User: A binder to the carboxypeptidase inhibitor of Rhipicephalus bursa faces a chemical problem: exposed leucines lie among charged side chains and bare backbone, so it must cover greasy patches without stranding polar groups. Which side chains suit such a surface?

The target: NECVSKGFGCLPQSDCPQEARLSYGGCSTVCCDLSKLTGCKGKGGECNPLDRQCKELQAESASCGKGQKCCVWLH

The starting minibinder: NQIDVSPKEIKRIIRKALKEEKKKGKKVEKKKPFSPKGKKKIKRVINELKELQKNATPKSFKQLKVAQAILEDILANQ

Structure prediction before any mutation:
């Protein structure tokens, strides 16, 4: 499809912030500039208390603010 | 059509990226940095994960994004 051929990706709206959305066609969802997905949530993580036992994305924990860290899970 | 990548396959890809050759059976010390060859392998796998994401189902995309983020974080903390 056009979106993928341009080097971007098809994502549900909930996974693509508005600033990253593109008008290229071919997606049943939205065309998303994946390079604009930033911060903990943008990388697929969630901000959690520091004492939570999880796999931390250290580079993204700053986006969570004080007292929190960026946690990710793989099933 | 979109591609579905199982969680088991995603975990296998991560393990493959992080695996280095054993050296004489010695245990690796805590927090040992990867070799230049090991870092190059991790970067190659990151690119493969990025390509898979472009046409993945929504479920697979989320898991591939997490896998990519884990590997990028490992490289950043070297």
């Amino acid at each position: 499809n056009e979106c993928v051929s341009k080097g971007f990706g098809c994502l549900p709206q909930s996974d693509c912030p508005q600033e990253a959305r593109l008008s290229y066609g071919g997606c049943s969802t939205v065309c998303c500039d994946l390079s604009k997905l930033t911060g903990c949530k943008g990388k697929g993580g969630e901000c959690n208390p520091l004492d939570r036992q999880c796999k931390e994305l250290q580079a993204e924990s700053a986006s969570c603010g004080k007292g929190q860290k960026c946690c990710v899970w793989l099933h | 059509n979109q591609i579905d990548v199982s969680p088991k396959e995603i975990k296998r890809i991560i393990r493959k990226a992080l695996k280095e050759e054993k050296k004489k059976g010695k245990k690796v010390e805590k927090k040992k940095p990867f070799s230049p060859k090991g870092k190059k392998k991790i970067k190659r796998v990151i690119n493969e994960l990025k390509e898979l994401q472009k046409n993945a189902t929504p479920k697979s995309f989320k898991q591939l994004k997490v896998a990519q983020a884990i590997l990028e974080d490992i490289l950043a903390n070297q």

Model: All structures and binding outcomes here are computed predictions, with nothing measured in an assay. The binder's third helix supplies most of the starting interface. Its F61 rests on target L11 and L34, V66 meets target G44, V72 and L74, and D73 hydrogen-bonds to the backbone of target Q58 and A59. Each mutant is compared with the template, the best design so far.

User: What does K54L/V66H/A69Y do?

Model: It is expected to hurt greatly. The original residues touch target G7, the patch around V72, and L57, respectively, while the mutant cannot be placed reliably. Two new rings may crowd the interface, but no replacement can be blamed alone.

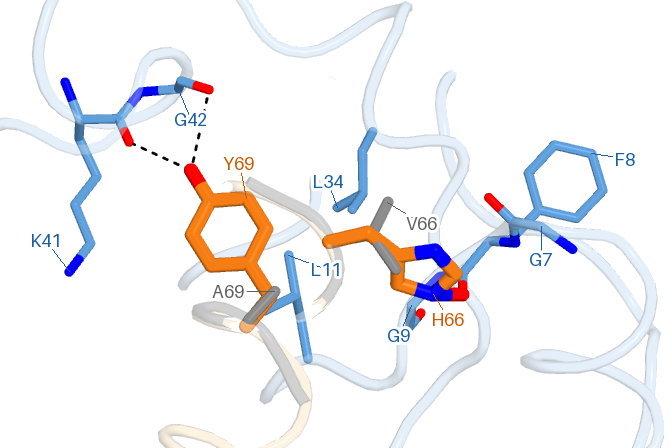
V66H and A69Y near target L34, K41 and G42, with the old binder overlaid on the new pose, old side chains gray, new ones orange and target residues blue. Here and below, any dashes link polar atoms that lie close in one sampled model; the description keeps to bonds found in a majority of the models.

User: And P7H/K54D?

Model: This is a poorer predicted binder. Binder P7, in the first helix, grazes target H75, and K54, in the second, lies against target G7. The new pose is too uncertain to reveal a cause.

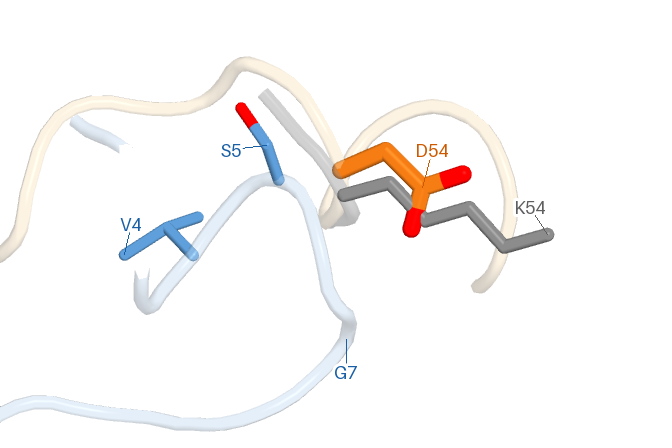
K54D near target V4, S5 and G7, with the old binder overlaid on the new pose.

User: How about P36K/F61L/D73E?

Model: Predicted binding hardly changes. Binder position 36 makes no lasting contact, L61 still covers target L11 and L34, and E73 keeps the aspartate's backbone hydrogen bonds. Both interface replacements preserve the original chemistry.

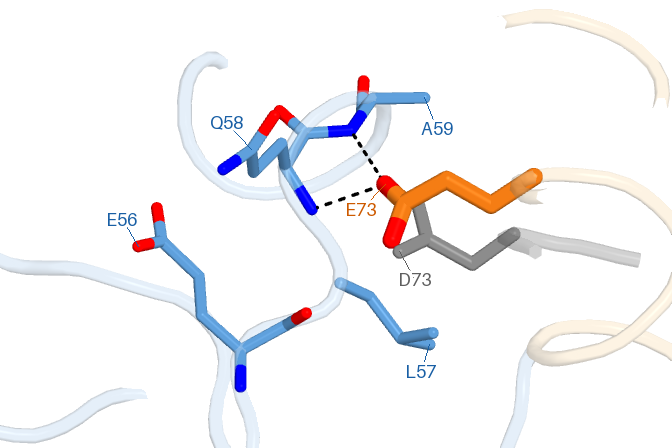
D73E beside target L57, Q58 and A59.

User: What happens with K54S/K62H?

Model: The predicted effect is neutral. Serine gives up target G7 and only brushes V4 and S5. Binder position 62 trades a salt bridge with target D15 for contact with G44, suggesting that the bridge is dispensable.

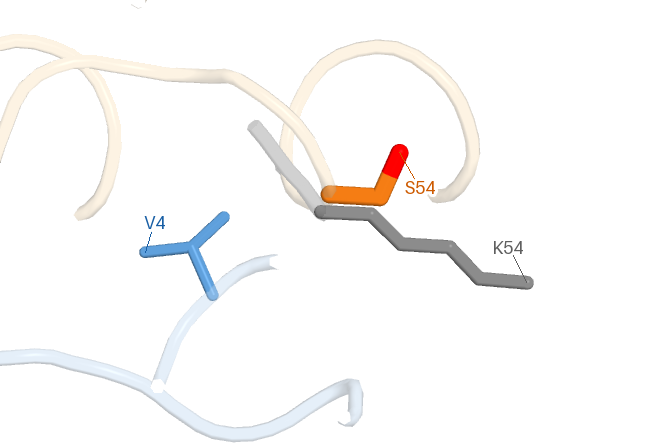
K54S near target V4, with the old binder overlaid on the new pose.

User: And Q63I/D73E?

Model: It underperforms in silico, with no dependable pose. Binder Q63 touches target L74 and hydrogen-bonds to the backbone of H75, a bond isoleucine's side chain cannot make. Since D73E appears in a neutral mutant, Q63I is the likelier cause, though the mechanism is unclear.

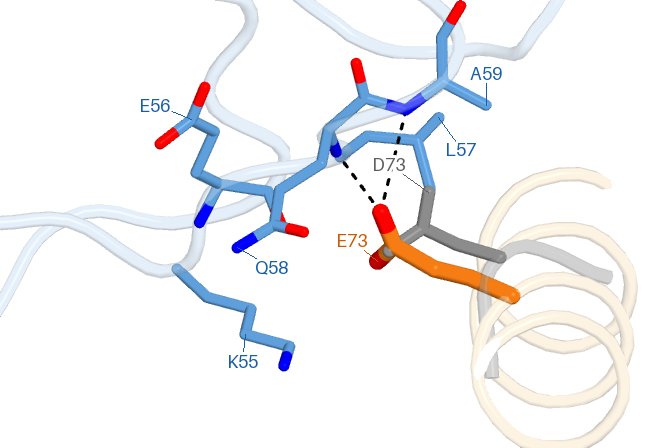
D73E with target K55 through A59.

User: What about K62F/V66E?

Model: The predicted effect is strongly negative, and the pose is unresolved. Phenylalanine cannot keep the salt bridge to target D15, while glutamate brings a charge to where valine meets target V72 and L74. Burying that charge would plausibly be costly.

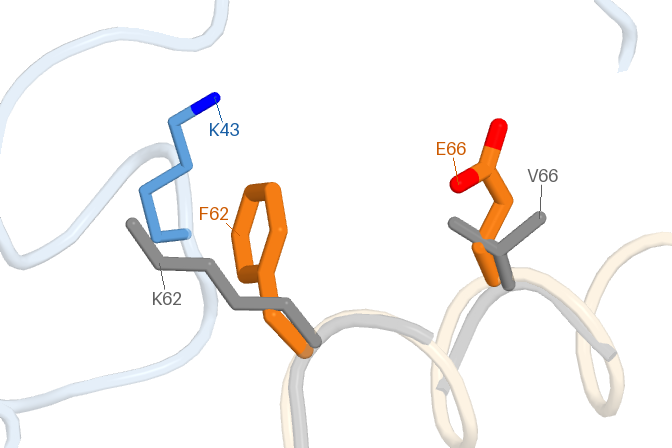
V66E and K62F near target K43, with the old binder overlaid on the new pose.

User: How does F61L/V66I/D73E fare?

Model: It ties with the template in silico. Binder L61 keeps target L11 but loses L34, while I66 and E73 retain their predecessors' partners. Nearby, binder I70 loses target V72 and L74, so the extra bulk may simply redistribute packing.

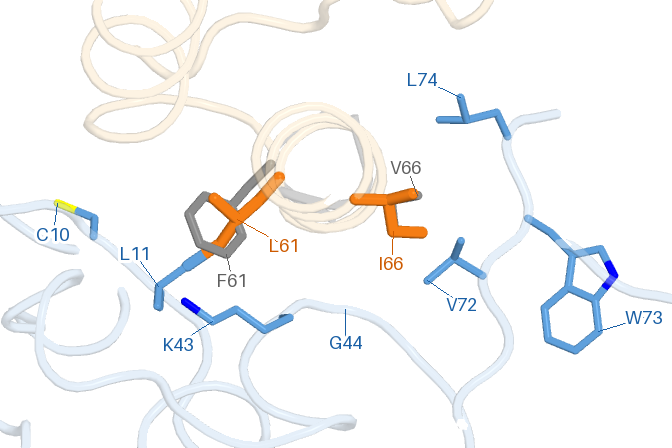
V66I and F61L with target L11, G44, V72 and L74.

User: And V28L/F61L?

Model: No real change in binding is expected. Binder position 28 sits in a loop without a steady target partner. L61 again holds target L11, suggesting that an aromatic ring is optional there.

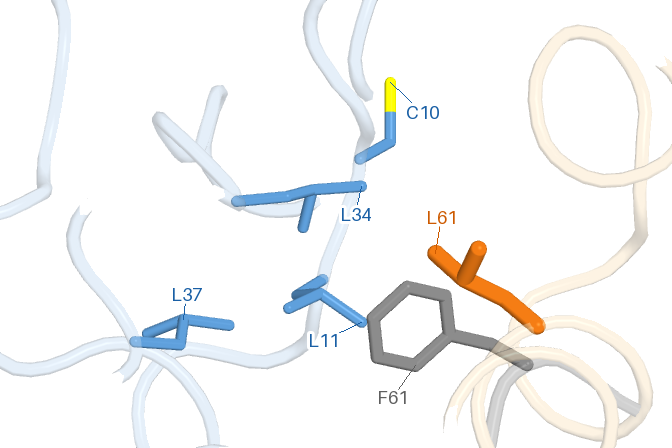
F61L among target C10, L11, L34 and L37.

User: What about F61L/Q63E?

Model: It is probably a poorer predicted binder. L61 lies against target G9, C10 and L11, but E63 loses the bond to target H75 and only skims that end of the chain. With F61L tolerated elsewhere, a charge beside target L74 is the more plausible liability.

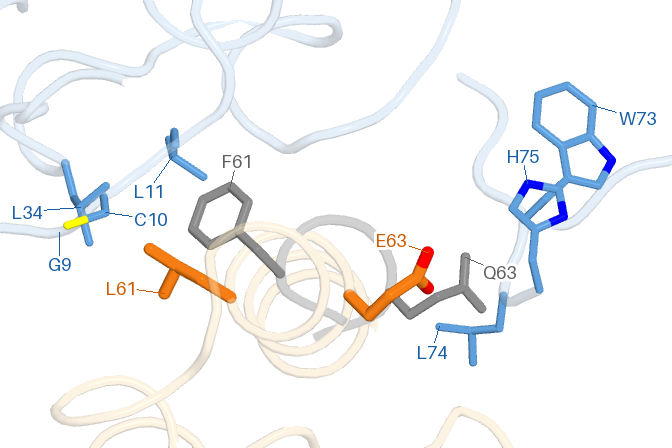
F61L and Q63E with target L11, W73, L74 and H75.

User: What does K11H/K54H do?

Model: Predicted binding stays level. Binder H11 preserves the lysine's contact with target L74 and its bond to H75. H54 spreads across target G7, F8, G9 and L34 and bonds to the backbone of G7 and C10, yet these added contacts bring no evident benefit.

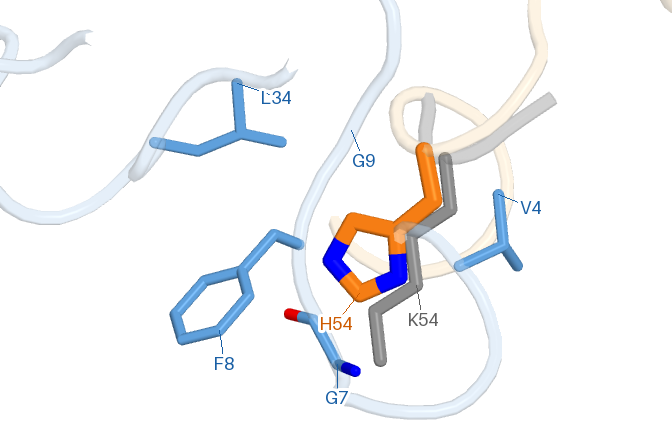
K54H beside target G7, F8, G9 and L34.

User: And K65R/D73E?

Model: This is a far better predicted binder and becomes the template. Where K65 simply leans on target K43, arginine also hydrogen-bonds to the backbone of target L34, L37 and G42. Its guanidinium can donate to several carbonyls at once, apparently outweighing the like charge of K43. E73 keeps the bonds to target Q58 and A59. Earlier mutants carrying D73E show no gain, which points to arginine, although it is not tested alone.

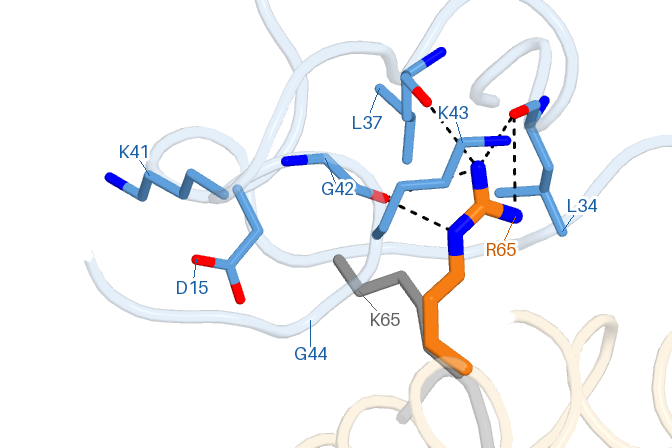
K65R among target L34, L37, G42 and K43.

User: How does Q53E/V66I compare?

Model: It is expected to hurt. Binder E53 moves into fuller contact with target L34, and I66 keeps the valine's partners, but R65 loses its bond to target L34 and its packing against K43. Either replacement might be disturbing the arginine.

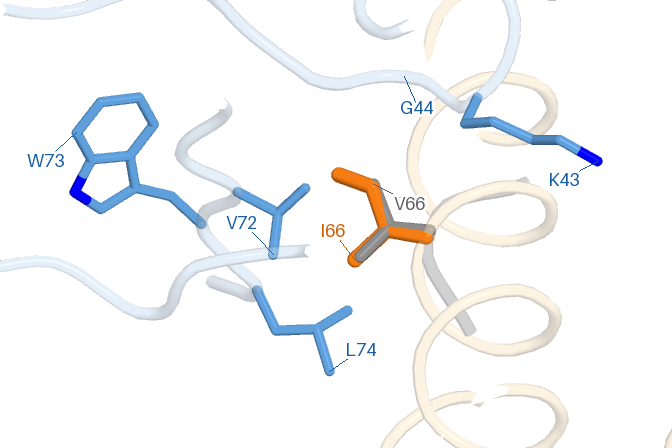
V66I beside target G44, V72 and L74.

User: What about F61W/K62N?

Model: It underperforms badly in silico. Tryptophan adds target L37 to the phenylalanine's contacts, and asparagine adds a backbone bond to target G44. However, binder K54 loses target V4, F8 and C10, so the local gains may come at the expense of the neighboring fit.

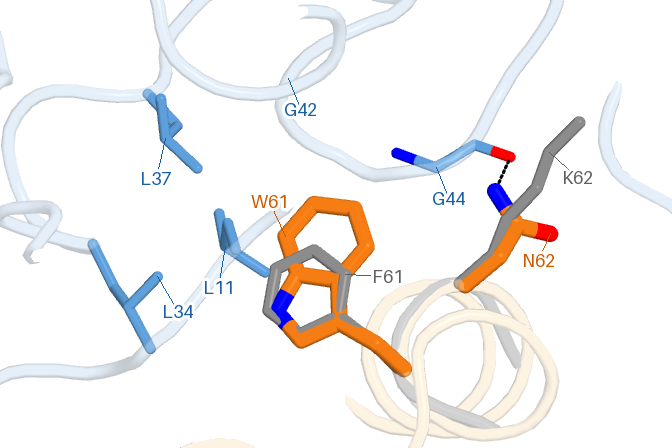
F61W and K62N with target L11, L34, L37 and G44.

User: And K54D/A69N?

Model: A large negative effect is predicted, without a trustworthy pose. In the template, K54 lies along target V4, G7 and F8, and A69 touches target L57. Short polar side chains may suit these largely nonpolar neighbors poorly.

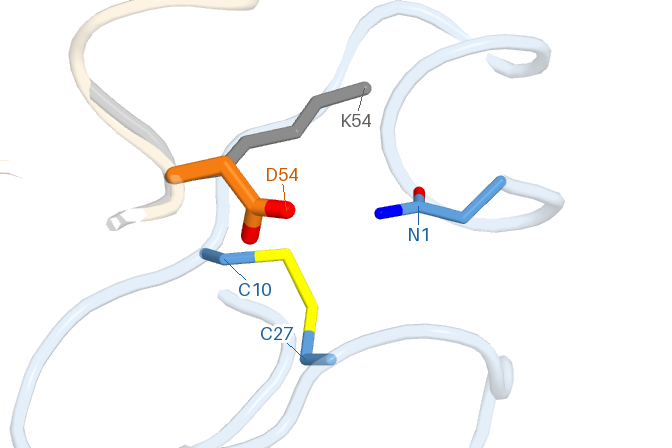
K54D near target N1, C10 and C27, with the old binder overlaid on the new pose.

User: What does K54L/A69M do at those positions?

Model: It matches the template in silico. Leucine keeps the lysine's contacts and adds target G9, while methionine reaches target K43 as well as L57. Binder E73 loses its bond to target A59, perhaps offsetting the added packing.

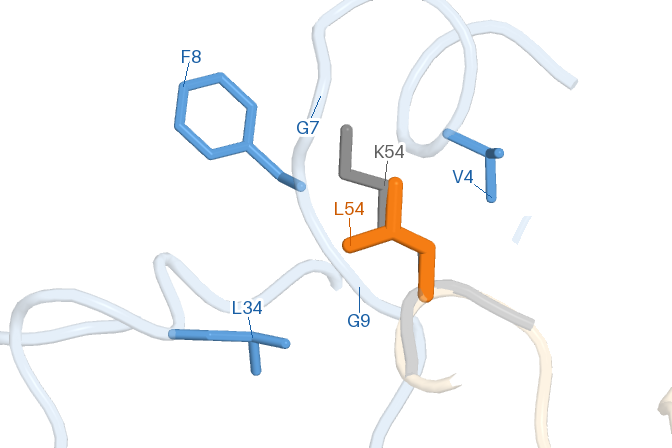
K54L beside target V4, G7, F8 and G9.

User: How about R65T/V66G?

Model: This is a much poorer predicted binder. Threonine loses the arginine's backbone bonds, glycine scarcely reaches the patch that valine covers, and the pose shifts. Together the two original side chains seem to hold the helix in place.

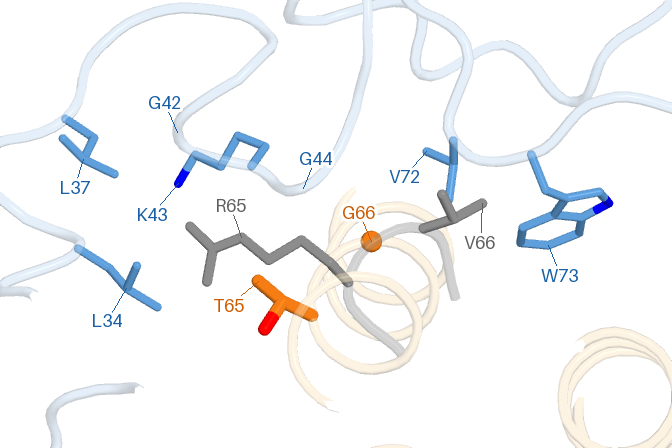
R65T and V66G with target L34, L37, G42, G44 and V72.

User: And D4E/K40R/R44S?

Model: The predicted effect is slightly positive, and all three replacements enter the template. These binder positions, one in a loop and two in the second helix, have no steady target partner before or after, so contacts do not explain the gain.

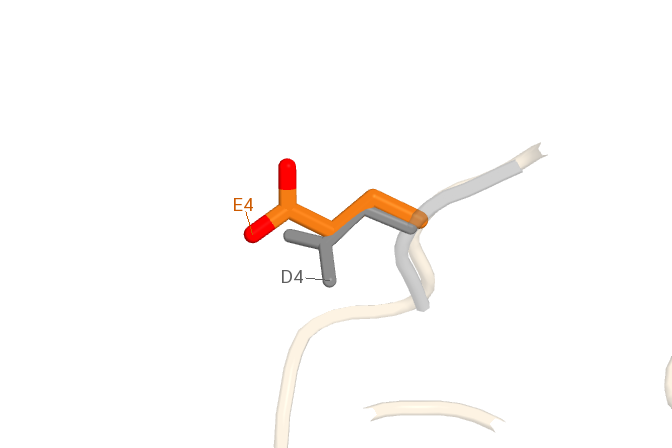
D4E, with no target residue close enough to draw.

User: What happens with K11S/Q63L?

Model: It is expected to help slightly, and both replacements are carried forward. Serine drops the lysine's contacts with target L74 and H75. Leucine gives up the glutamine's backbone bonds to target W73 and H75 but stays against L74. Nonpolar packing may compensate, though the poorer mutant containing Q63I suggests that shape or context also matters.

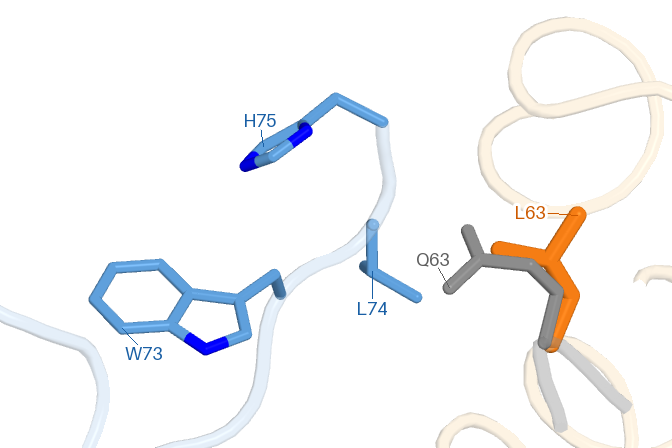
Q63L beside target W73, L74 and H75.

User: What about P7L/N55F/V66F?

Model: It underperforms by a wide margin in silico and has no reliable placement. In the template, P7 touches target H75, loop residue N55 grazes target V4, and V66 sits against target G44, V72 and L74. A ring may be too large for the valine's place, but the other replacements could contribute.

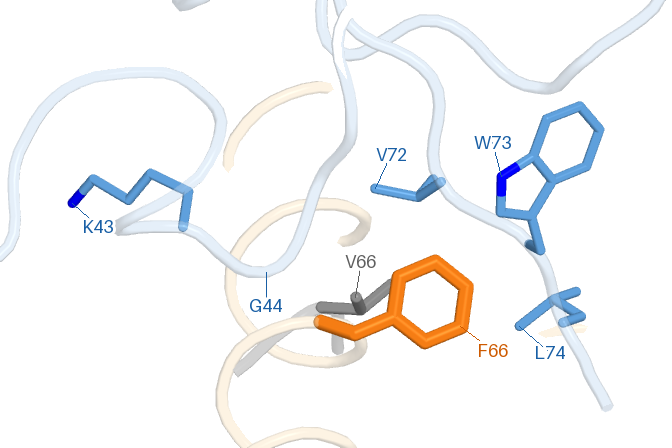
V66F with target G44, V72 and L74.

User: Which design is best overall, and what does this target want?

Model: The best carries D4E/K11S/K40R/R44S/Q63L/K65R/D73E. It is a far better predicted binder than the start, with moderate confidence in its modelled interface.

Its sequence: NQIEVSPKEISRIIRKALKEEKKKGKKVEKKKPFSPKGKRKIKSVINELKELQKNATPKSFKLLRVAQAILEEILANQ

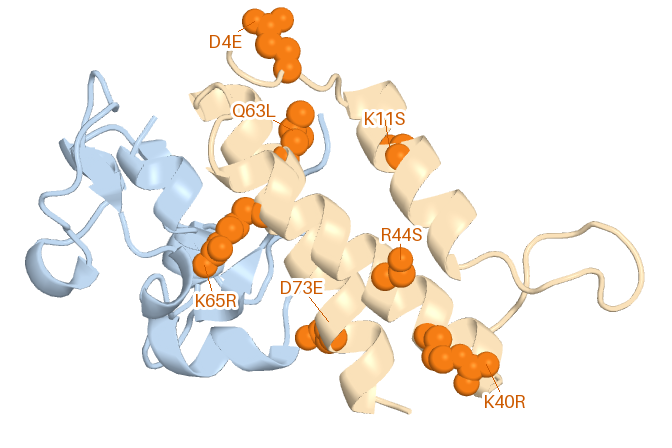
The final complex, with the target pale blue, the binder pale orange and side chains that differ from the start as orange spheres.

The predictions favor a helix that combines hydrogen bonds to the target's backbone with compact nonpolar packing. Arginine at binder position 65, reaching the carbonyls of target L34, L37 and G42, accompanies the largest gain. Beside it, V66 suits the patch formed by target G44, V72 and L74, while either aspartate or glutamate at binder position 73 engages the backbone of target Q58 and A59.

Around that core, the predictions favor phenylalanine or leucine at binder position 61 against target L11, leucine or glutamine at 63 against target L74, and alanine or methionine at 69 against target L57. Binder I70, never varied, covers target K55 and L74. Binder position 54 accepts lysine, histidine, serine or leucine.

The choices to avoid are less certain, because each comes with other replacements. On the binder, the predictions disfavor rings, glutamate or glycine at 66, threonine at 65, aspartate at 54, tryptophan at 61, asparagine at 69, and isoleucine or probably glutamate at 63. They favor preserving the fit around R65 and V66 over simply adding contacts.